The target is the putative protease YdeA from Clostridium.

Target sequence: MKKEILVFIFDGYADWESAYICSELNGAETDYIVKTISIDKEPKVSMGGFRIIPDYSVIDHPKNFEMLLLIGGYAWSEQKNNAIKPVVEHAVQNHIHSSSNL

Starting nanobody, numbered sequentially along the chain: QVQLVESGGGLAQAGGSLRLSCAASGRIFDVPIMAWFRQPPGKEREFVAAGIFNLGLTYYADSVKGRFTISRDNAKNTVYLQMNSLKPEDTAVYYCAAGSIVPVTREGAYQYWGQGTQVTVSS

In silico complex, binder last:
Amino acid sequence: MKKEILVFIFDGYADWESAYICSELNGAETDYIVKTISIDKEPKVSMGGFRIIPDYSVIDHPKNFEMLLLIGGYAWSEQKNNAIKPVVEHAVQNHIHSSSNL
Amino acid sequence: QVQLVESGGGLAQAGGSLRLSCAASGRIFDVPIMAWFRQPPGKEREFVAAGIFNLGLTYYADSVKGRFTISRDNAKNTVYLQMNSLKPEDTAVYYCAAGSIVPVTREGAYQYWGQGTQVTVSS
Repeated sequence: MKKEILVFIFDGYADWESAYICSELNGAETDYIVKTISIDKEPKVSMGGFRIIPDYSVIDHPKNFEMLLLIGGYAWSEQKNNAIKPVVEHAVQNHIHSSSNL
Repeated sequence: QVQLVESGGGLAQAGGSLRLSCAASGRIFDVPIMAWFRQPPGKEREFVAAGIFNLGLTYYADSVKGRFTISRDNAKNTVYLQMNSLKPEDTAVYYCAAGSIVPVTREGAYQYWGQGTQVTVSS
């Protein structure tokens, strides 16, 4: 069973910052699968114009995920994106002893 | 894309203080997590502190909690490590790191590293 990697997306997130690492992690030769998370389940529009429906919201995220990727973007400083904070704290608490070197 | 330059290392007495600085330049909005690691003589590099400053979150290794404080000056794009109540065990090369991956305690989660600054604490 592949381990989930969550990528925090939001309106205006930087496609290029996530593209390379997600492609490397989500390959057939890895133990990982990439999923998206956002503050809600509504579509998010990247800097490149892609509309992405998040796999998870901050309230329905899985309990067991391997890591959380916080990518950059124009809207990163918006206060609504602070809703990711509990997910970050969950990731830190549940993965303190993680063996991943990513 | 991101360059990190540490400064502020040197010699201190046990019980003393030092303040390390990490000047960041380049595409710094791309890397929301800043951290300090250290490598004691003859040991593996270990986590010291991290900040996700846009979220107001900071994390510390148990060995430095209450003595070290990580902070950021947004105007200068500079991250600090205030080290108080220094012990000989704090002797190490200190490295600044930047990345985007949680959990924040693994060095493999950081994409950018400085060259390091030596801190030596004598008894």

All structures and effects on binding described here come from computation, not from experiment.

What happens when the nanobody takes the edits Tyr59 to Phe, in CDR2, and Gly108 to Leu, in CDR3? The pair is predicted to be neutral, so the starting design remains the parent sequence. Phe59 rests on target Val92 as the tyrosine does, suggesting that the hydroxyl matters little. Position 108 only trades a glancing contact with target Leu102 for one with target Met67.

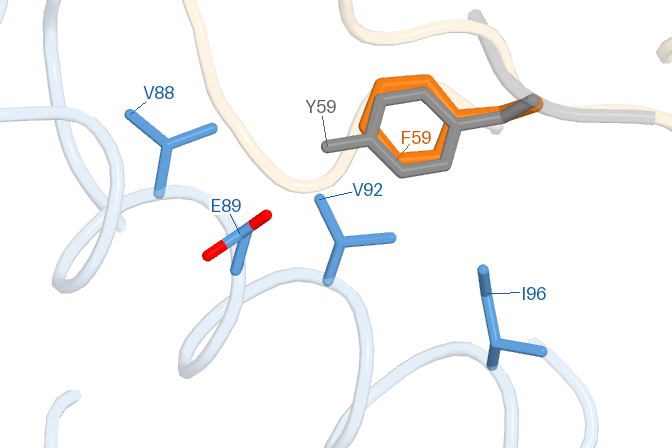
Tyr59 to Phe near target Val88, Glu89 and Val92, with the old side chain gray, the new one orange and target residues blue. Each close-up shows one of several predicted models, with close polar atoms joined by dashes; the text follows the consensus of the predictions, so the two can differ.

How does a candidate with Val102 to Met and Ala109 to Ile, both in CDR3, fare? It is predicted to diminish binding and is set aside. In the parent sequence, Val102 forms a backbone hydrogen bond with target Leu68 and nestles among target Leu70, Val88, Ala91 and Val92, while Ala109 hardly reaches the target. Methionine may be too long for that hollow, but the candidate cannot be placed reliably enough to tell.

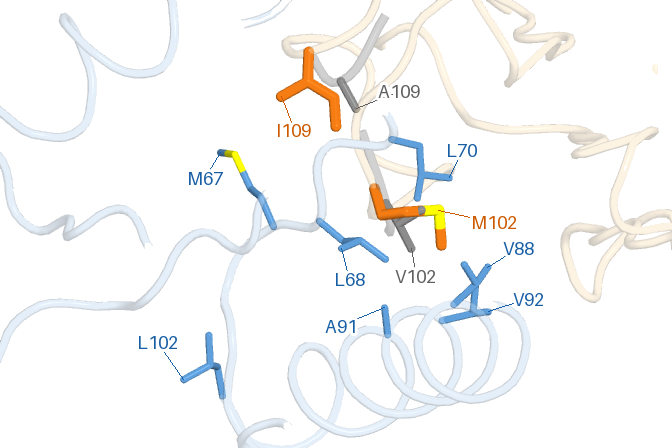
Val102 to Met and Ala109 to Ile, with target Met67, Leu68, Val88 and Val92.

What about Ile101 to Glu with Val102 to Leu? These edits are predicted to be deleterious and are dropped. The candidate has no dependable binding geometry. Ile101 normally lies against target Met67, so a charge may be unwelcome there, and leucine may fit poorly in the space that valine fills.

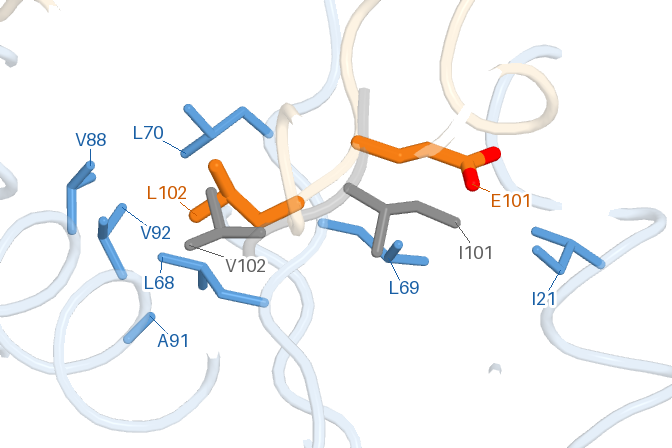
Ile101 to Glu and Val102 to Leu, with target Leu68, Leu69, Leu70 and Val92.

What do Pro103 to Gln and Ala109 to Tyr do in the same loop? Together they are predicted to stabilize the complex, and both enter the parent sequence. Where proline only leans on target His95, Gln103 keeps that contact, reaches target Ala91 and hydrogen bonds to the backbone of target Glu66 and Leu68. Tyr109 is large enough to meet target Met67. Either the amide's bonds or the ring's packing could account for the gain.

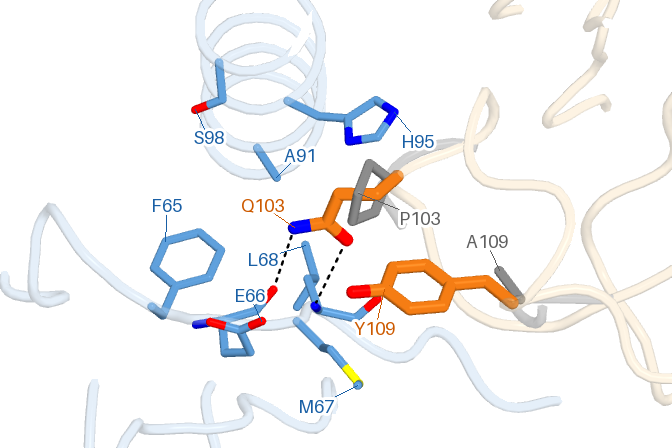
Pro103 to Gln and Ala109 to Tyr, with target Glu66, Met67, Leu68 and His95.

How does Tyr59 to Phe combined with Val102 to Ile compare? The combination is predicted to destabilize the complex and is not kept. Phe59 stays on target Val92 and Ile102 retains the backbone bond to target Leu68, but nearby hydrogen bonds disappear, from binder Gln103 to target Glu66 and from binder Thr105 to target His95. Since Phe59 is tolerated in an earlier candidate, the extra bulk at 102 is the likelier cause.

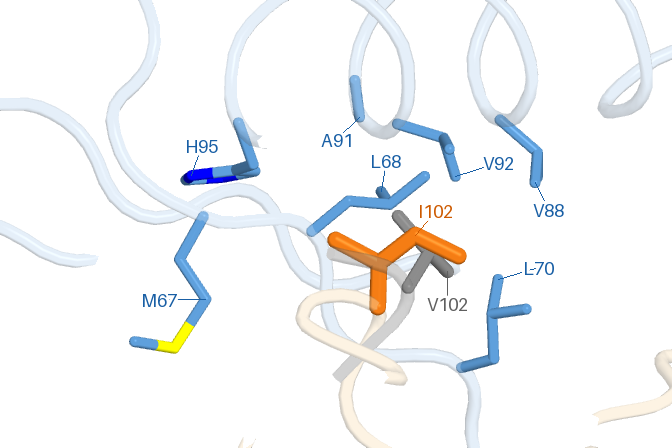
Val102 to Ile among target Leu68, Val88, Ala91 and Val92.

What follows from Leu55 to Lys and Tyr59 to Arg in CDR2? Binding is predicted to diminish sharply, and the parent sequence stands. Leu55 ordinarily sits against target Trp76, Ile84 and Lys85, and Tyr59 covers target Val92. The candidate yields no trustworthy arrangement to inspect, but positive charges plausibly suit these largely nonpolar spots badly, especially beside a target lysine.

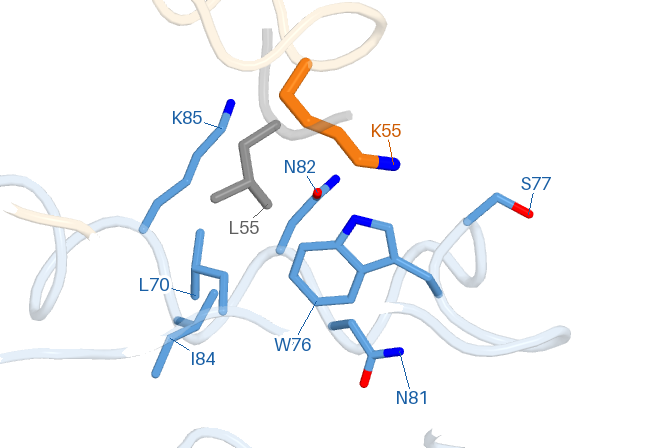
Leu55 to Lys, laid onto the earlier design's pose, near target Trp76, Ile84 and Lys85.

What is the effect of Tyr59 to Ser together with Ser100 to Asp in CDR3? It is predicted to be strongly deleterious, so neither edit stays. Ser59 loses hold of target Val92. Asp100 preserves the backbone bond to target Leu70 but brings its negative charge close to target Glu17. Lost packing and repulsion may both contribute.

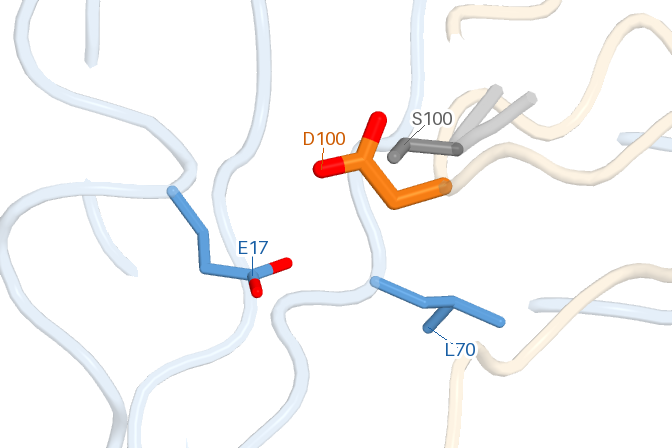
Ser100 to Asp beside target Glu17 and Leu70.

Where do Leu55 to Ile and Tyr109 to Asn leave the design? They are predicted to be neutral, and the parent sequence is unchanged. Ile55 gives up target Trp76 and a backbone bond to target Lys85, yet stays on that patch, touching target Asn82, Ile84, Lys85 and Val88. Asn109 lets go of target Met67, which hints that this contact is dispensable, unless the other edit compensates.

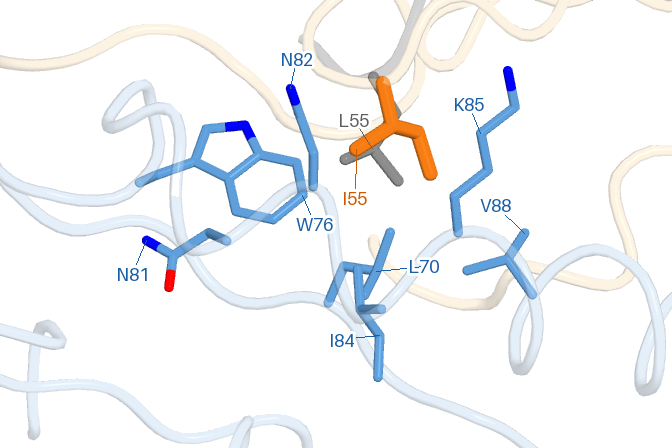
Leu55 to Ile, with target Trp76, Asn82, Ile84, Lys85 and Val88.

What comes of Ile28 to Phe, in CDR1, with Ser100 to Ile? This candidate is predicted to boost binding and becomes the parent sequence. Ile28 has no lasting contact, whereas Phe28 reaches target Trp16, Met47 and Gly73. Ile100 keeps serine's backbone bond to target Leu70 and adds packing against target Glu17, Ser18, Ile21, Leu69 and Leu70. Both edits appear to bury more nonpolar surface, so neither can claim the credit alone.

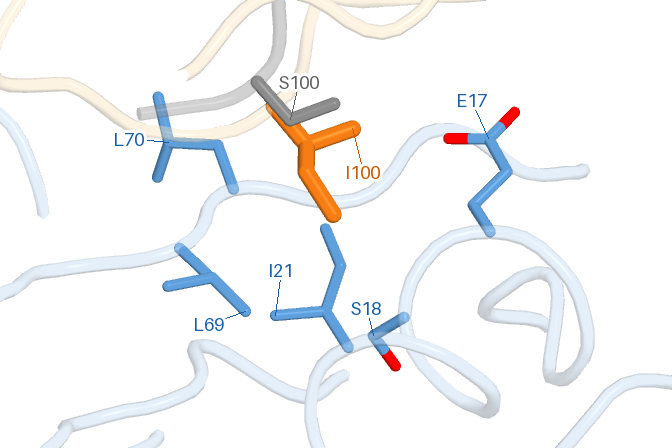
Ser100 to Ile among target Glu17, Ser18, Ile21, Leu69 and Leu70.

How does the complex respond to Val31 to His in CDR1 and Asn54 to Ile in CDR2? The edits are predicted to be beneficial and are carried forward. Val31 only grazes target Glu17, while His31 settles against target Trp76. Position 54 touches that tryptophan before and after, but isoleucine probably complements the indole face better than a polar amide does. Meanwhile, binder Pro32 loses its contacts with target Leu70, Ile71 and Trp76.

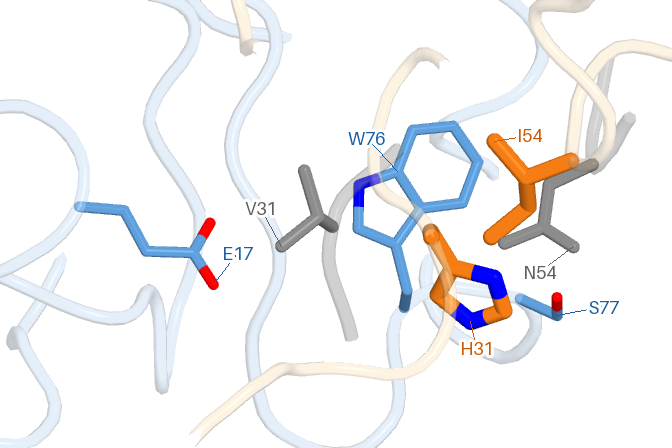
Val31 to His and Asn54 to Ile, with target Glu17, Trp76 and Ser77.

What about Asp30 to Leu and Pro32 to Leu in CDR1, plus Gln111 to Gly in CDR3? The set is predicted to stabilize the complex, and all three join the parent sequence. None of the new residues touches the target steadily, and of the old ones only Gln111 brushes it, at target Ile21, so their own contacts do not explain the result. The effect may be indirect: binder Phe28 picks up target Met47 and Gly73 again, and binder His31 leaves target Trp76 to hydrogen bond with target Glu17.

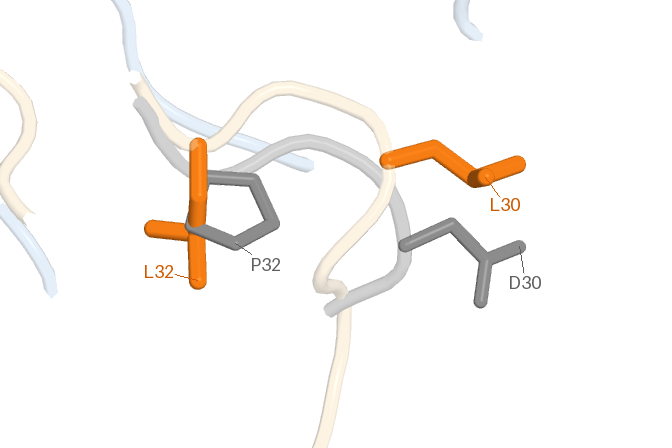
Asp30 to Leu and Pro32 to Leu, with no target residue near enough to draw.

How do Ile54 to Asn and Gln103 to Arg turn out? They are predicted to diminish binding and are discarded. Arg103 gains a salt bridge with target Glu66 but lacks glutamine's bond to the backbone of target Leu68, and binder Thr105 loses a hydrogen bond and packing with target His95. Asn54 swaps packing on target Trp76 for a bond to its backbone. The new polar contacts apparently do not repay what is lost.

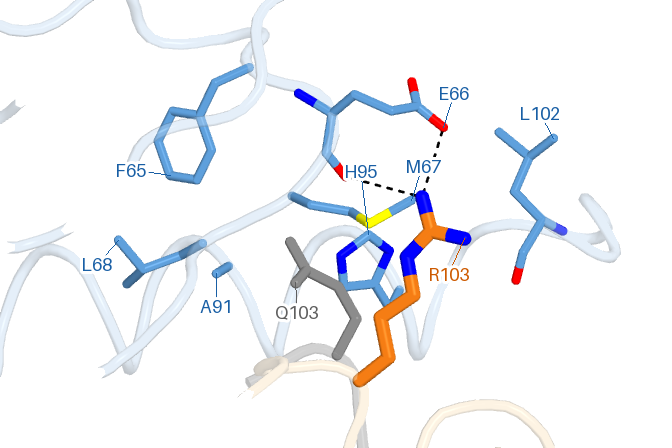
Gln103 to Arg, with target Glu66, Leu68, His95 and Leu102.

What happens with Ile52 to Met and Leu55 to Tyr, both in CDR2? The pair is predicted to destabilize the complex greatly and is rejected. Met52 rests on target Val88, which isoleucine only skims. Tyr55 keeps target Ile84 and Lys85 and reaches target Leu70, but forfeits leucine's contacts with target Trp76, Asn82 and Val88. The ring may be too bulky for this site, though methionine could share the blame.

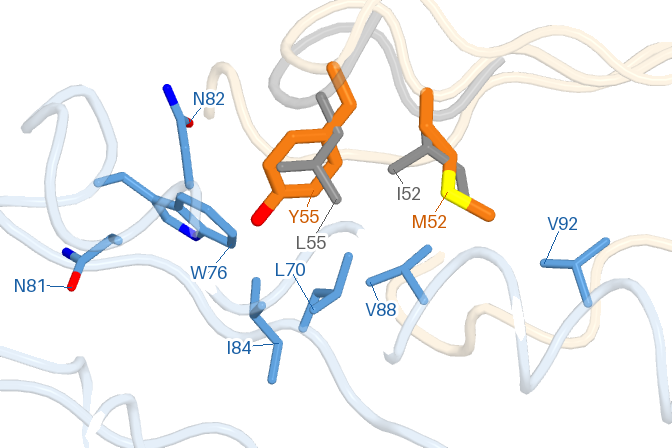
Ile52 to Met and Leu55 to Tyr, with target Leu70, Trp76, Ile84 and Val88.

How does a candidate carrying Phe28 to Thr, Ile100 to Ser and Thr105 to Gly compare? It is predicted to be highly deleterious and goes no further. Thr28 holds none of the patch that phenylalanine covers, made of target Ala14, Trp16, Met47, Gly73 and Tyr74. Ser100 keeps its backbone bond but loses target Leu69, and Gly105 gives up the hydrogen bonds and packing with target His95. Each smaller residue sheds contacts, and their costs cannot be separated.

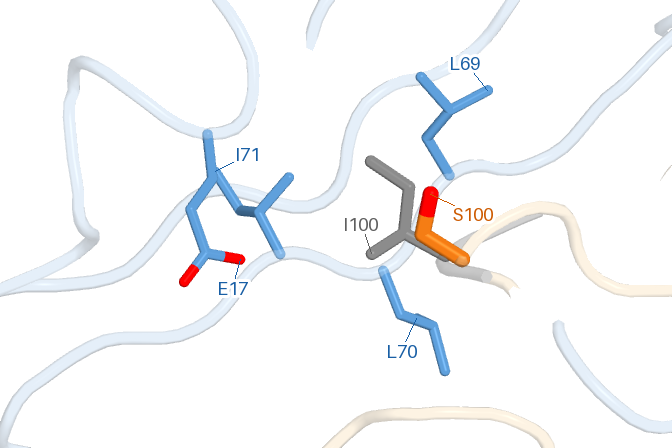
Ile100 to Ser near target Glu17, Leu69, Leu70 and Ile71.

What results from Phe28 to Ile with Gln103 to Tyr? These edits are predicted to diminish binding substantially, leaving the parent sequence in place. Ile28 fails to engage the patch around target Trp16, suggesting that hydrophobicity without the ring's reach is not enough. Tyr103 still bonds to the backbone of target Glu66 but not to that of target Leu68, and binder Thr105 again loses contacts with target His95.

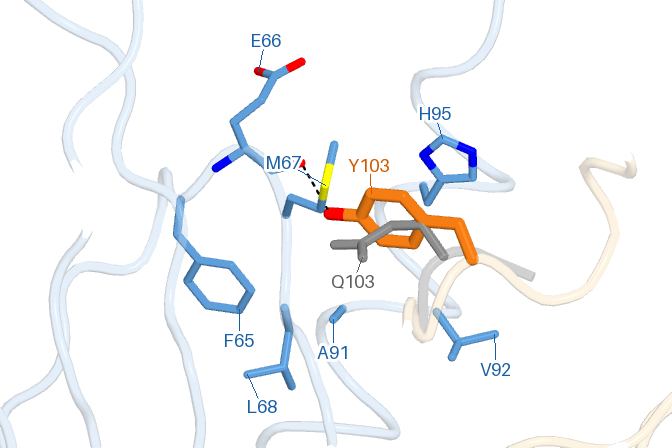
Gln103 to Tyr, with target Glu66, Met67, Leu68 and His95.

What do Pro at 103 and Ala at 109 do now, through the edits Gln103 to Pro and Tyr109 to Ala? They are predicted to destabilize the complex severely and are not adopted. Proline still touches target His95 but cannot hydrogen bond to target Glu66 and Leu68 as glutamine does, and alanine falls short of target Met67. Because a neutral candidate also lacks Tyr109, losing glutamine is probably the greater cost.

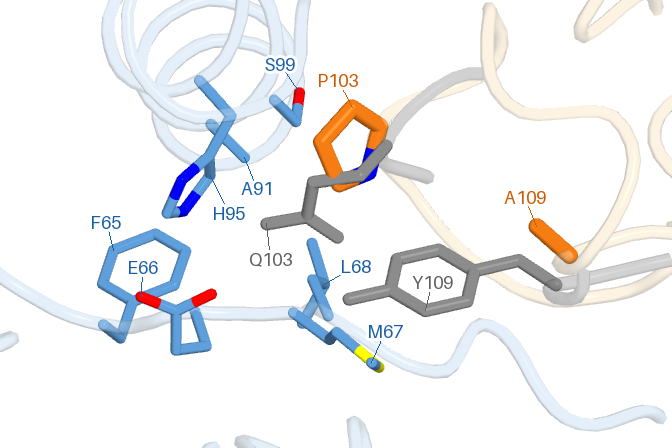
Gln103 to Pro and Tyr109 to Ala, with target Glu66, Met67, Leu68 and His95.

How do His31 to Val and Ile54 to Asp fare? The candidate is predicted to be deleterious and is passed over. His31 hydrogen bonds to target Glu17 and the backbone of target Gly72, which valine's side chain cannot do. Asp54 remains on target Trp76, where burying a charge is probably costly. The nanobody also shifts, and its Phe28 parts from target Trp16, Met47 and Gly73.

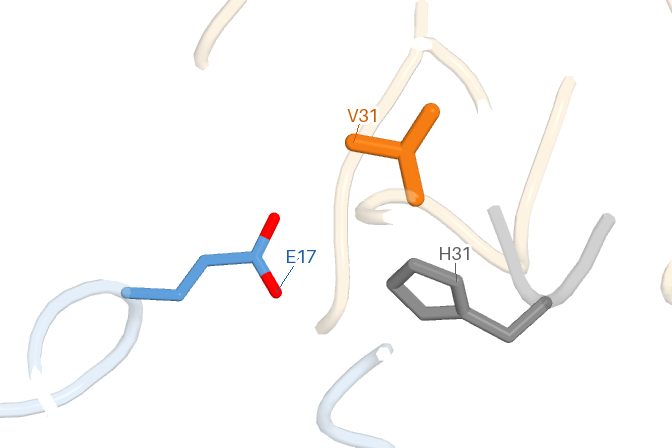
His31 to Val beside target Glu17, with the old binder laid onto the new pose.

What is the effect of Ile52 to Pro, Tyr59 to Gln and Tyr109 to Ile? Binding is predicted to diminish markedly, so none is retained. Pro52 loses isoleucine's faint contacts, Gln59 scarcely reaches target Val92, and Ile109 misses target Met67. The nanobody sits differently, with its Leu55 drawn away from target Trp76, Asn82 and Ile84. Proline may distort CDR2, although this candidate does not isolate it.

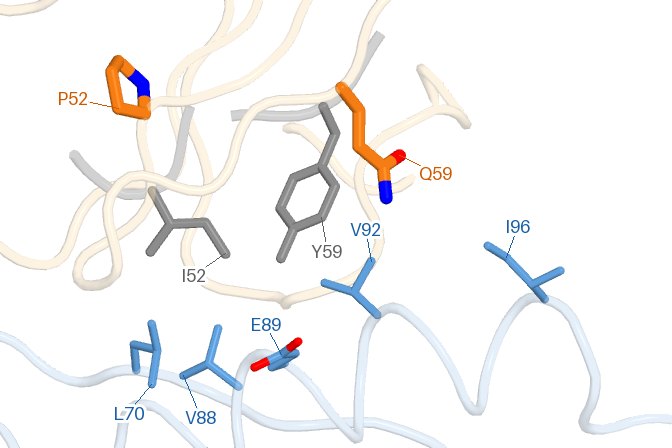
Ile52 to Pro and Tyr59 to Gln, with target Leu70, Val88, Glu89 and Val92.

What comes of Arg27 to Leu in CDR1 with Ile54 to Ser? The edits are predicted to destabilize the complex and are left out. Arg27 lies against target Trp16, whereas Leu27 merely brushes target Glu17. Ser54 still touches target Trp76 but offers less nonpolar surface than isoleucine. Poorer coverage of either tryptophan could explain the result.

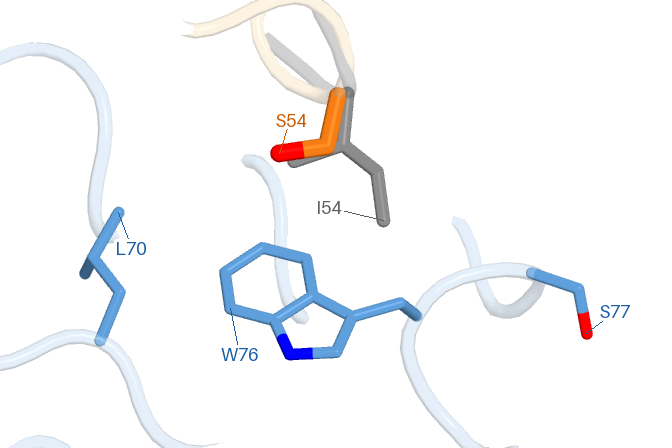
Ile54 to Ser near target Leu70, Trp76 and Ser77.

The best design is therefore the parent sequence carrying Ile28 to Phe, Asp30 to Leu, Val31 to His, Pro32 to Leu, Asn54 to Ile, Ser100 to Ile, Pro103 to Gln, Ala109 to Tyr and Gln111 to Gly. Together these edits are predicted to boost binding greatly over the start, and the interface is modelled with confidence.

Final sequence: QVQLVESGGGLAQAGGSLRLSCAASGRFFLHLIMAWFRQPPGKEREFVAAGIFILGLTYYADSVKGRFTISRDNAKNTVYLQMNSLKPEDTAVYYCAAGIIVQVTREGYYGYWGQGTQVTVSS

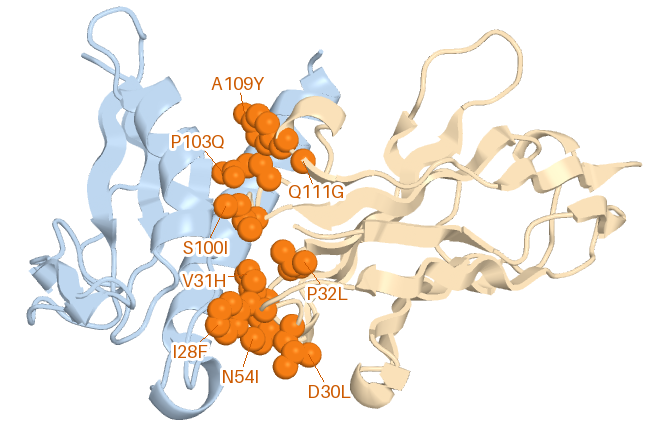
The whole final complex, with the target pale blue, the binder pale orange and side chains that differ from the start as orange spheres.

Against this target, the predictions favor a CDR3 whose backbone pairs with target Leu68 and Leu70 through binder positions 102 and 100. They favor nonpolar side chains along that stretch: isoleucine at 100 and 101, over target Leu69 and Met67, and a compact valine at 102, facing target Val88 and Val92. Beside it, binder Gln103 bonds to the backbone of target Glu66 and Leu68, and binder Thr105 engages target His95. Binder Tyr109 adds packing but seems less essential.

In CDR1, the favored residues are an aromatic Phe28 on the patch around target Trp16 and Met47, Arg27 against the same tryptophan, and a hydrogen-bonding His31 at target Glu17 and Gly72. In CDR2, they are a nonpolar Ile54 on target Trp76, leucine or isoleucine at 55 by target Ile84 and Val88, and an aromatic ring at 59 on target Val92.

The predictions disfavor candidates with larger side chains at binder position 102, charges at 55, 100 or 101, tyrosine at 55, small polar residues at 54, no ring at 28 or 59, or proline, arginine or tyrosine at 103. Since every candidate combines edits, these preferences at single positions remain inferences.